The target is a DUF1573 domain-containing protein from Thermonema.

Target sequence: MRILLLAIGGLWGLLFHAKAQGRLVFSDSTYQLPHPLKKGQTAEVLLQCTNTGDAPVVIWQVQSSCYCVVSKKPTQAIAPGDSAYIQVSIQSEGLPTGPFRRHLLVISDAFPPEQLLCIEGVVEEKQ

Starting nanobody, numbered sequentially along the chain: DVQLQASGGGSVQAGGSLRLSCVASQNILSFLSMGWYRQVPGSQRERVALITNRGTLYAGSVEGRFTISRDNAKNSIYLQMNNLKPEDSAVYYCRAISFRPYWGQGTQVTVSS

The predicted pose of the binder on its target:
């Protein structure tokens, strides 16, 4: 009886193990700031992503390569077909003068579970 | 280039424990994340555990049984695996991410019933 029940439960589990899977697609994997950022200024960027999968996606963490790039992620699950934004503040005070490149790692329950993004721009001195 | 060297795999009976180690060739403070993935033949690698500066994350199937930790002075991360089950049998890979992903060589874990 127990083996038969496990087999039935296993077969049921197999039939339902074609599980929905979330998938995040970002509009840009590399975002270029459109204008130079002068020392003392903060740039605000909205990084759009869309759940192109068929299960909800939760973004657990967004890690940045320095504290000068601060992110605010969505706290609610992103339903299939929906879009959301990661708000990114880029603080010129923490960046060297000239071209810069900084990375963001988006950690979620989507597949793939870790997605690397890049933000590029130029920092100028004040005149 | 970054090299990751994993060790500590082996064979144990169900209910046993193993501890995996991964040593990086460079300072691990520069990574955005480090962690462990595992792969059973014919399947994709699956995330087991991650560690970042904001904490740790675990796959649901290993929560409460596995613990990831790091030792920044030794450029190492560890995976303590307790109460091992046959379904934990896989090749385990160390992974680190900075401007790109890096993978270590796998270490086999085999759990017999």
């Amino acid at each position: 009886m127990r083996i038969l029940l496990l087999a039935i439960g296993g077969l049921w589990g197999l039939l339902f193990h074609a599980k929905a899977q979330g998938r995040l697609v970002f509009s840009d994997s590399t975002y270029q700031l459109p204008h130079p950022l002068k020392k003392g200024q903060t740039a605000e960027v909205l990084l759009q992503c869309t759940n192109t999968g068929d299960a909800p996606v939760v973004i657990w963490q967004v890690q940045s390569s320095c504290y000068c790039v601060v992110s605010k992620k969505p706290t609610q699950a992103i339903a299939p077909g929906d879009s959301a934004y990661i708000q990114v503040s880029i603080q010129s005070e923490g960046l060297p003068t000239g071209p810069f490149r900084r990375h963001l790692l988006v950690i979620s329950d989507a597949f793939p579970p870790e997605q690397l993004l890049c933000i590029e721009g130029v920092v100028e001195e004040k005149q | 280039d970054v090299q990751l060297q994993a060790s500590g795999g082996g064979s144990v009976q169900a209910g046993g424990s193993l501890r995996l180690s991964c040593v990086a060739s460079q300072n691990i403070l520069s990574f955005l994340s480090m962690g462990w993935y595992r792969q059973v033949p014919g399947s994709q690698r699956e995330r087991v555990a991650l560690i970042t500066n904001r904490g740790t994350l675990y796959a649901g199937s290993v929560e409460g049984r596995f613990t990831i930790s790091r030792d920044n002075a030794k450029n190492s991360i560890y995976l303590q695996m307790n109460n091992l089950k046959p379904e934990d049998s896989a090749v385990y890979y160390c992974r680190a991410i900075s401007f790109r992903p890096y993978w270590g060589q796998g270490t086999q874990v085999t759990v017999s019933s």

All structures and binding outcomes here are computed predictions, not measurements.

## Variant 1: R100Q

Should the binder carry R100Q, its predicted affinity falls sharply. Arg100, in the binder's CDR3, only grazes the target's Leu116, and glutamine does the same, so the contacts do not explain the loss. The starting nanobody remains the parent sequence, the best design so far and the base for the next swap.

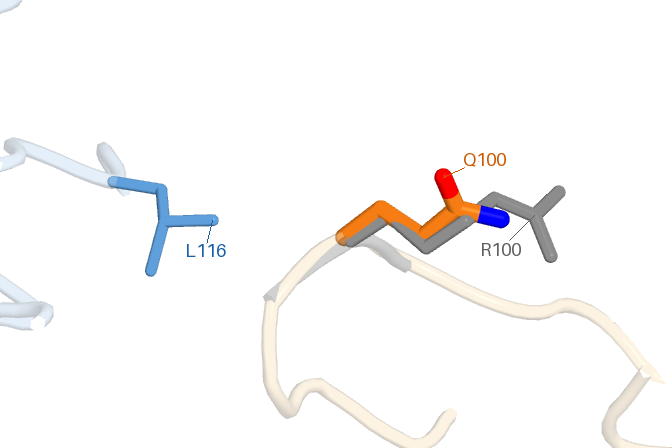
R100Q beside the target's Leu116, with the old side chain in gray, the new one in orange and the target in blue. Dashes in these pictures mark polar contacts in a single prediction; some don't hold up in repeat predictions, and the text doesn't count them.

## Variant 2: S33G and L57M

The variant with S33G and L57M is predicted to engage the target far less strongly than the parent sequence. Before the swaps, Ser33 in CDR1 hydrogen-bonds to the target's Glu114, and Leu57 in CDR2 rests against its Trp60. The variant cannot be placed reliably on the target. Losing the serine hydroxyl may matter, but the two effects cannot be separated.

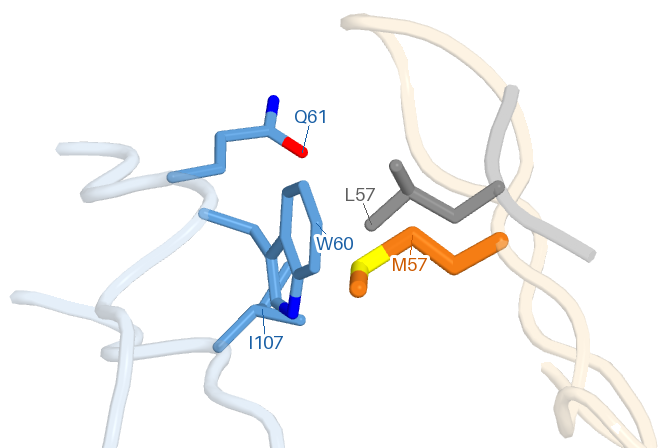
L57M with the target's Trp60, Gln61 and Ile107.

## Variant 3: S33T

With S33T, the modelled binder may well bind less avidly. Threonine leans on the target's Leu105 instead of hydrogen-bonding to Glu114. The binder's Leu32 also loses the target's Gln63 and Ser64, and framework Arg47 loses its bond to the target backbone at Pro113. The added methyl group seems to shift the fit beyond its own site.

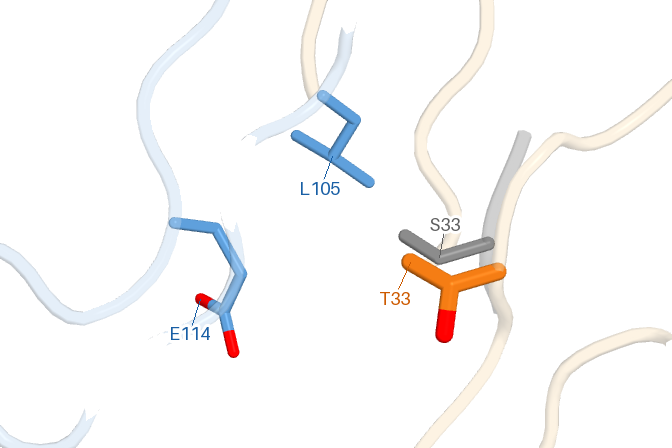
S33T with the target's Leu105 and Glu114.

## Variant 4: R54T

Relative to the parent sequence, R54T is predicted to benefit binding. Arg54 in CDR2 simply lies against the target's Gln63, whereas threonine hydrogen-bonds to both Gln61 and Gln63. A short side chain with a hydroxyl plausibly suits these strand glutamines, whose amides can both donate and accept hydrogen bonds. R54T is carried forward.

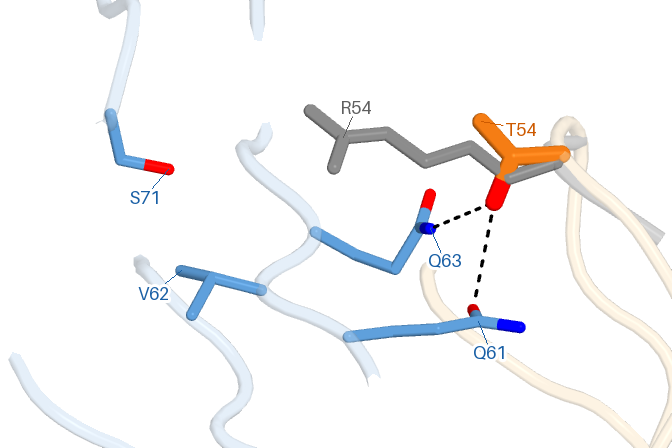
R54T with the target's Gln61, Val62, Gln63 and Ser71.

## Variant 5: T54L and R95N

According to the structural model, T54L with R95N decreases binding. Leucine still touches the target's Gln61 and Gln63, but its side chain cannot hydrogen-bond to them. In CDR3, Arg95 forms a salt bridge with the target's Glu114, while the shorter, neutral asparagine finds no lasting partner. The binder's Leu32 also leaves the target's Ser64. Either swap could account for the decline.

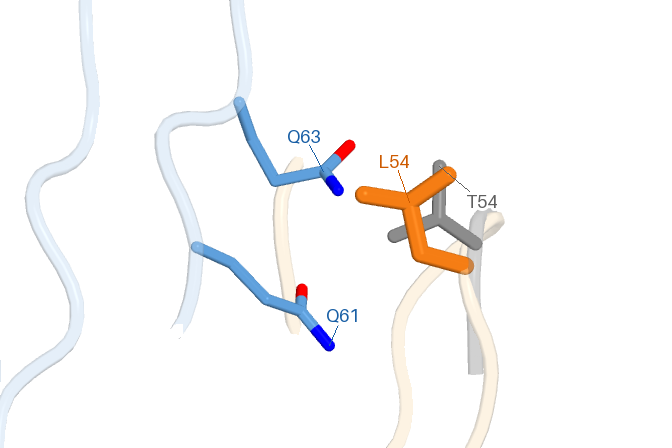
T54L with the target's Gln61 and Gln63.

## Variant 6: T54Q

With T54Q, the computed affinity stays about where it was. Glutamine gives up threonine's hydrogen bonds to the target's Gln61 and Gln63, but lies against both and bonds to the backbone of Val62. One polar arrangement appears to substitute for another. The parent sequence keeps Thr54.

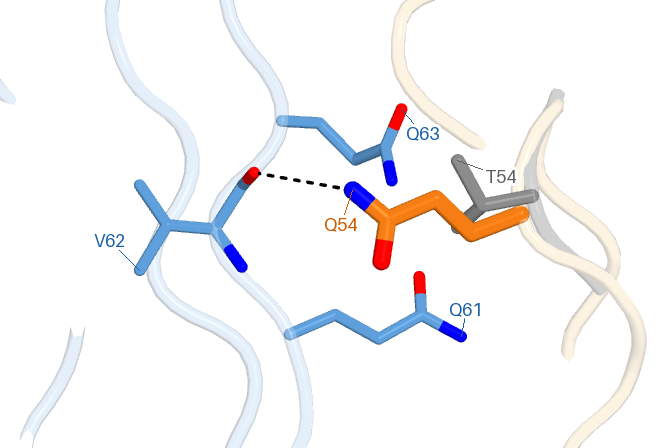
T54Q with the target's Gln61, Val62 and Gln63.

## Variant 7: T54M and S98R

Should the binder carry T54M and S98R, its affinity is expected to drop steeply. Methionine replaces the hydrogen bonds to the target's Gln61 and Gln63 with packing alone. Ser98 in CDR3 skims the target's His103 and Leu116, and arginine skims only Leu116. The lost bonds, the added bulk and charge, or both may be responsible.

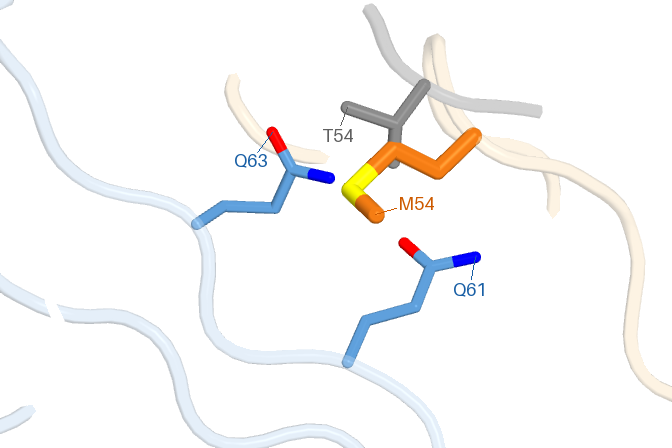
T54M with the target's Gln61 and Gln63.

## Variant 8: S33T and S98N

The variant with S33T and S98N is modelled as engaging the target less strongly than the parent sequence. In this parent, Ser33 only brushes the target's Leu105 and Glu114. Threonine again settles on Leu105, and the binder's Leu32 loses the target's Ser64 and Ser65. Asn98 retains just a faint contact with the target's Leu116. The disturbance resembles that of S33T alone, although S98N may contribute.

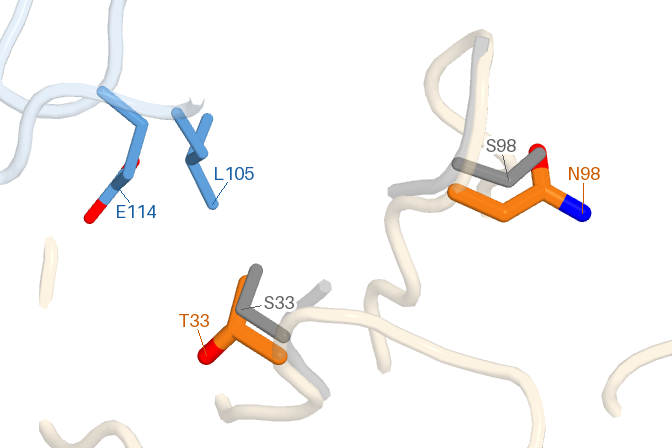
The S33T and S98N variant with the target's Leu105 and Glu114.

## Variant 9: I97V and R100Y

With I97V and R100Y, the prediction is that the binder may well bind far less avidly. Ile97 in CDR3 sits against the target's Leu105 and Glu114, while Arg100 hardly reaches its Leu116. No dependable complex emerges for the variant, so neither the shorter valine nor the loss of arginine can be singled out.

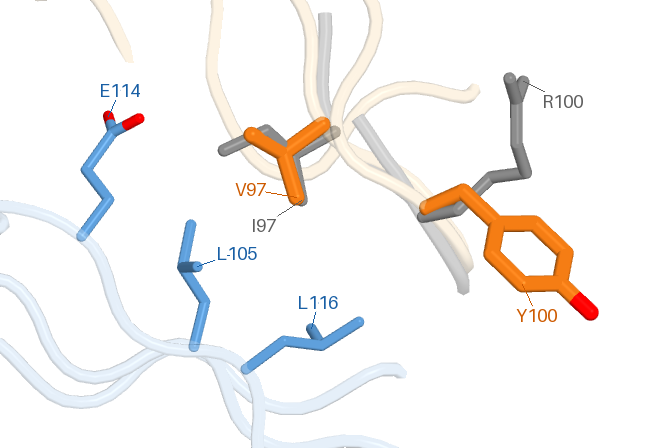
I97V and R100Y with the target's Leu105, Glu114 and Leu116.

## Variant 10: S30I and P101Y

Together, S30I and P101Y are expected to benefit binding relative to the parent sequence. Pro101 in CDR3 has no stable contact, but tyrosine lies against the target's Leu116 and hydrogen-bonds to its backbone. Tyrosine combines a nonpolar ring with a polar tip, a plausible match for a strand offering both leucine and backbone groups. Position 30 in CDR1 makes no persistent contact as serine or isoleucine. The contacts point to Tyr101, though no variant isolates it. Both swaps join R54T in the parent sequence.

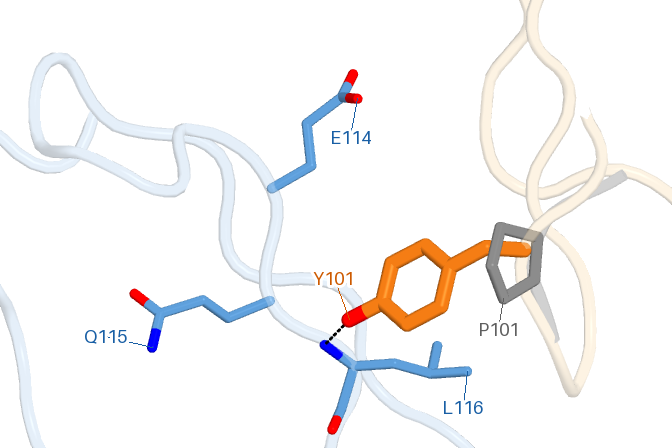
P101Y with the target's Glu114, Gln115 and Leu116.

## Variant 11: R100W

According to the structural model, R100W decreases binding. Tryptophan, like arginine, makes only glancing contact with the target's Leu116, and the binder's Arg47 even gains a salt bridge to the target's Glu114. The contacts leave this loss unexplained.

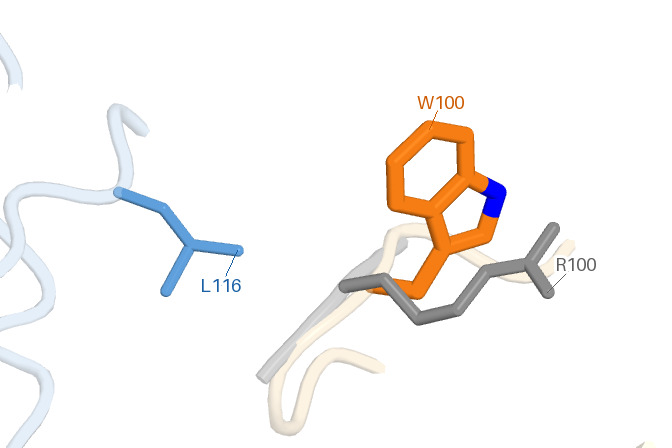
R100W beside the target's Leu116.

## Variant 12: S98F

With S98F, the predicted affinity falls. Serine lightly touches the target's His103 and Leu116, and the much larger phenylalanine only brushes Leu116. The binder's Tyr101 gains a hydrogen bond to the target backbone at Glu114, without a net benefit. The cost may lie in the shape of CDR3, which the contacts do not reveal.

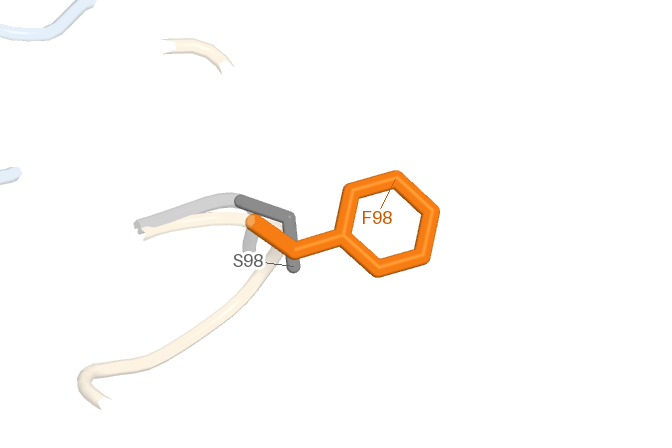
S98F, with no target residue close enough to be drawn.

## Variant 13: S98T and R100Q

Should the binder carry S98T and R100Q, its computed affinity declines. The marginal contacts are unchanged, with position 98 near the target's His103 and Leu116 and position 100 near Leu116. They offer no explanation, though the result agrees with the earlier loss from R100Q alone.

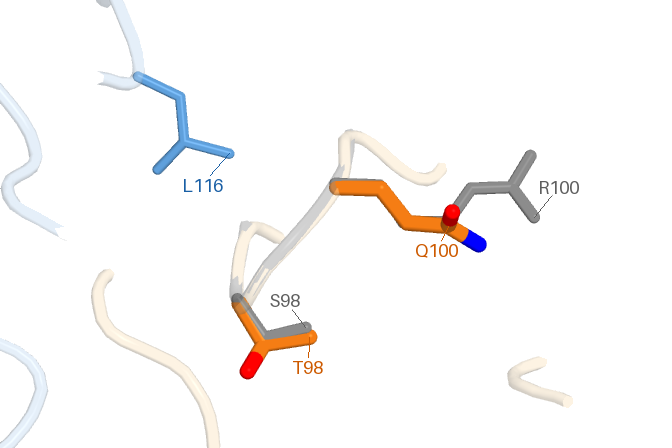
S98T and R100Q beside the target's Leu116.

## Variant 14: L32Y

The L32Y variant is predicted to engage the target much less strongly than the parent sequence. Leu32 in CDR1 fits against the target's Ser64, Ser65 and Leu105. Tyrosine keeps Ser65 and Leu105, loses Ser64, and extends to His103 and Leu116. CDR3 already covers those last two residues, so the ring may crowd that loop despite reaching more of the target.

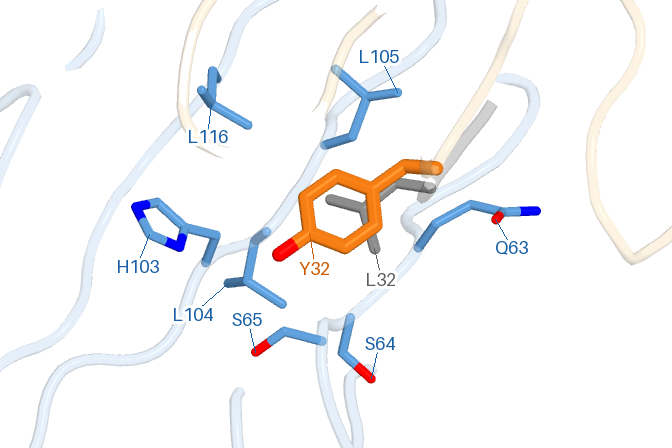
L32Y with target residues including Ser64, Ser65, His103, Leu105 and Leu116.

## Variant 15: I97F

With I97F, the modelled binder may well bind far less avidly. In the parent sequence, Ile97 nestles against the target's Leu105, Glu114 and Leu116, whereas the variant has no reliable bound position. A rigid ring is probably too large or poorly shaped for the space that isoleucine fills.

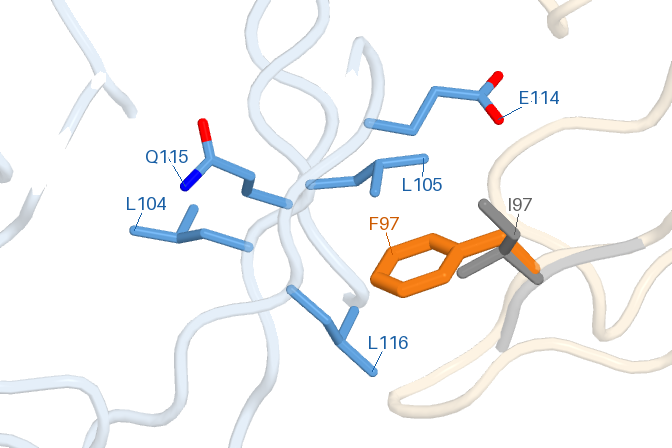
I97F laid onto the parent's pose, with target residues including Leu105, Glu114 and Leu116.

## Variant 16: T54Y and R95Y

Relative to the parent sequence, T54Y with R95Y is expected to be highly detrimental to binding. Tyr54 rests on the target's Gln63 without threonine's hydrogen bonds to Gln61 and Gln63. Tyr95 touches and hydrogen-bonds to the target's Glu114, and the binder's Tyr101 gains a bond to that residue's backbone, but the salt bridge is gone. Neutral contacts may be a poor substitute for the charge pair, although the swap at 54 could also explain the loss.

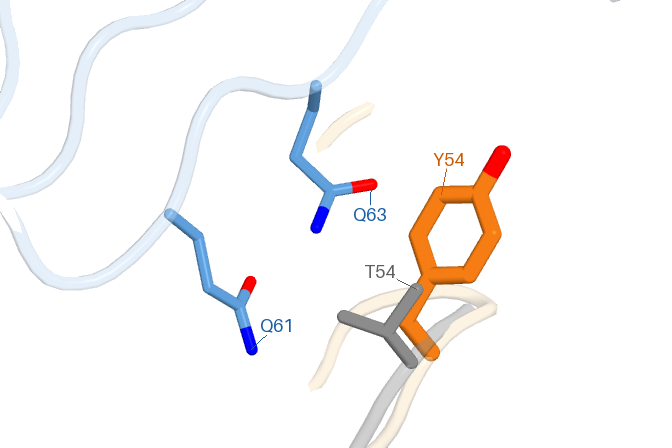
T54Y with the target's Gln61 and Gln63.

## Variant 17: F99S

According to the structural model, F99S increases binding. Serine keeps the contact that Phe99 in CDR3 makes with the target's His103, and the binder's Leu57 gains one with the target's Gln61. The ring appears dispensable, and removing it may let the binder settle more comfortably. F99S is kept.

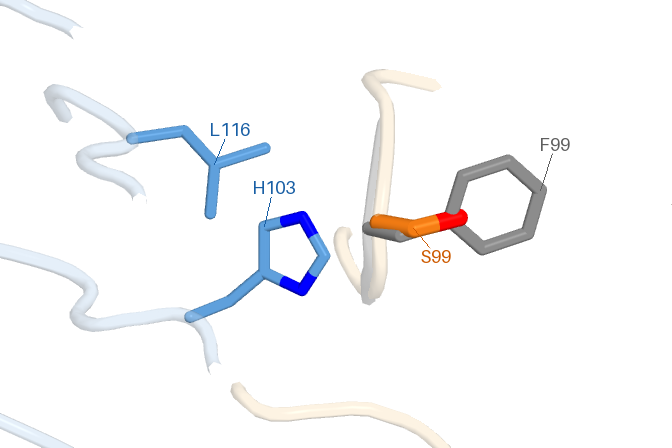
F99S with the target's His103 and Leu116.

## The resulting design

The best design carries S30I, R54T, F99S and P101Y. It is predicted to bind far better than the starting nanobody, and its interface is modelled with confidence.

Final sequence: DVQLQASGGGSVQAGGSLRLSCVASQNILIFLSMGWYRQVPGSQRERVALITNTGTLYAGSVEGRFTISRDNAKNSIYLQMNNLKPEDSAVYYCRAISSRYYWGQGTQVTVSS

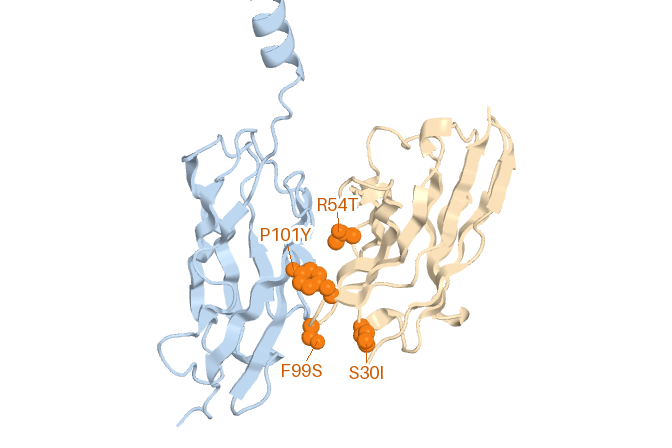
The whole complex, with the target in pale blue, the binder in pale orange and the side chains changed from the start as orange spheres.

## What the target wants

The predictions favor a binder that surrounds the target's Glu114 with a positive charge from Arg95 and hydroxyls from Ser33 and framework Tyr37. The target's Gln61 and Gln63 favor hydrogen-bonding partners, supplied by the binder's Thr52 and Thr54, with glutamine about as good at 54.

Around the target's Leu105 and Leu116, the favored packing comes from the binder's aliphatic Leu32 and Ile97, probably helped by Tyr101. A small serine at 99 is preferred to phenylalanine against the target's His103. The binder's Leu50 and Leu57 cover the target's Ile107 and Trp60, while framework Gln44 and Arg47 meet its Phe111, Ser108 and Pro113, though none of these binder positions is tested alone.

The predictions argue against aromatic rings at binder positions 32 and 97, and against threonine at 33. Variants with large hydrophobic residues at 54 or without Arg95 also fare worse, although each carries a second swap. Ser98 and Arg100 are best kept: they scarcely touch the target, yet every variant that changes either is predicted to bind more weakly.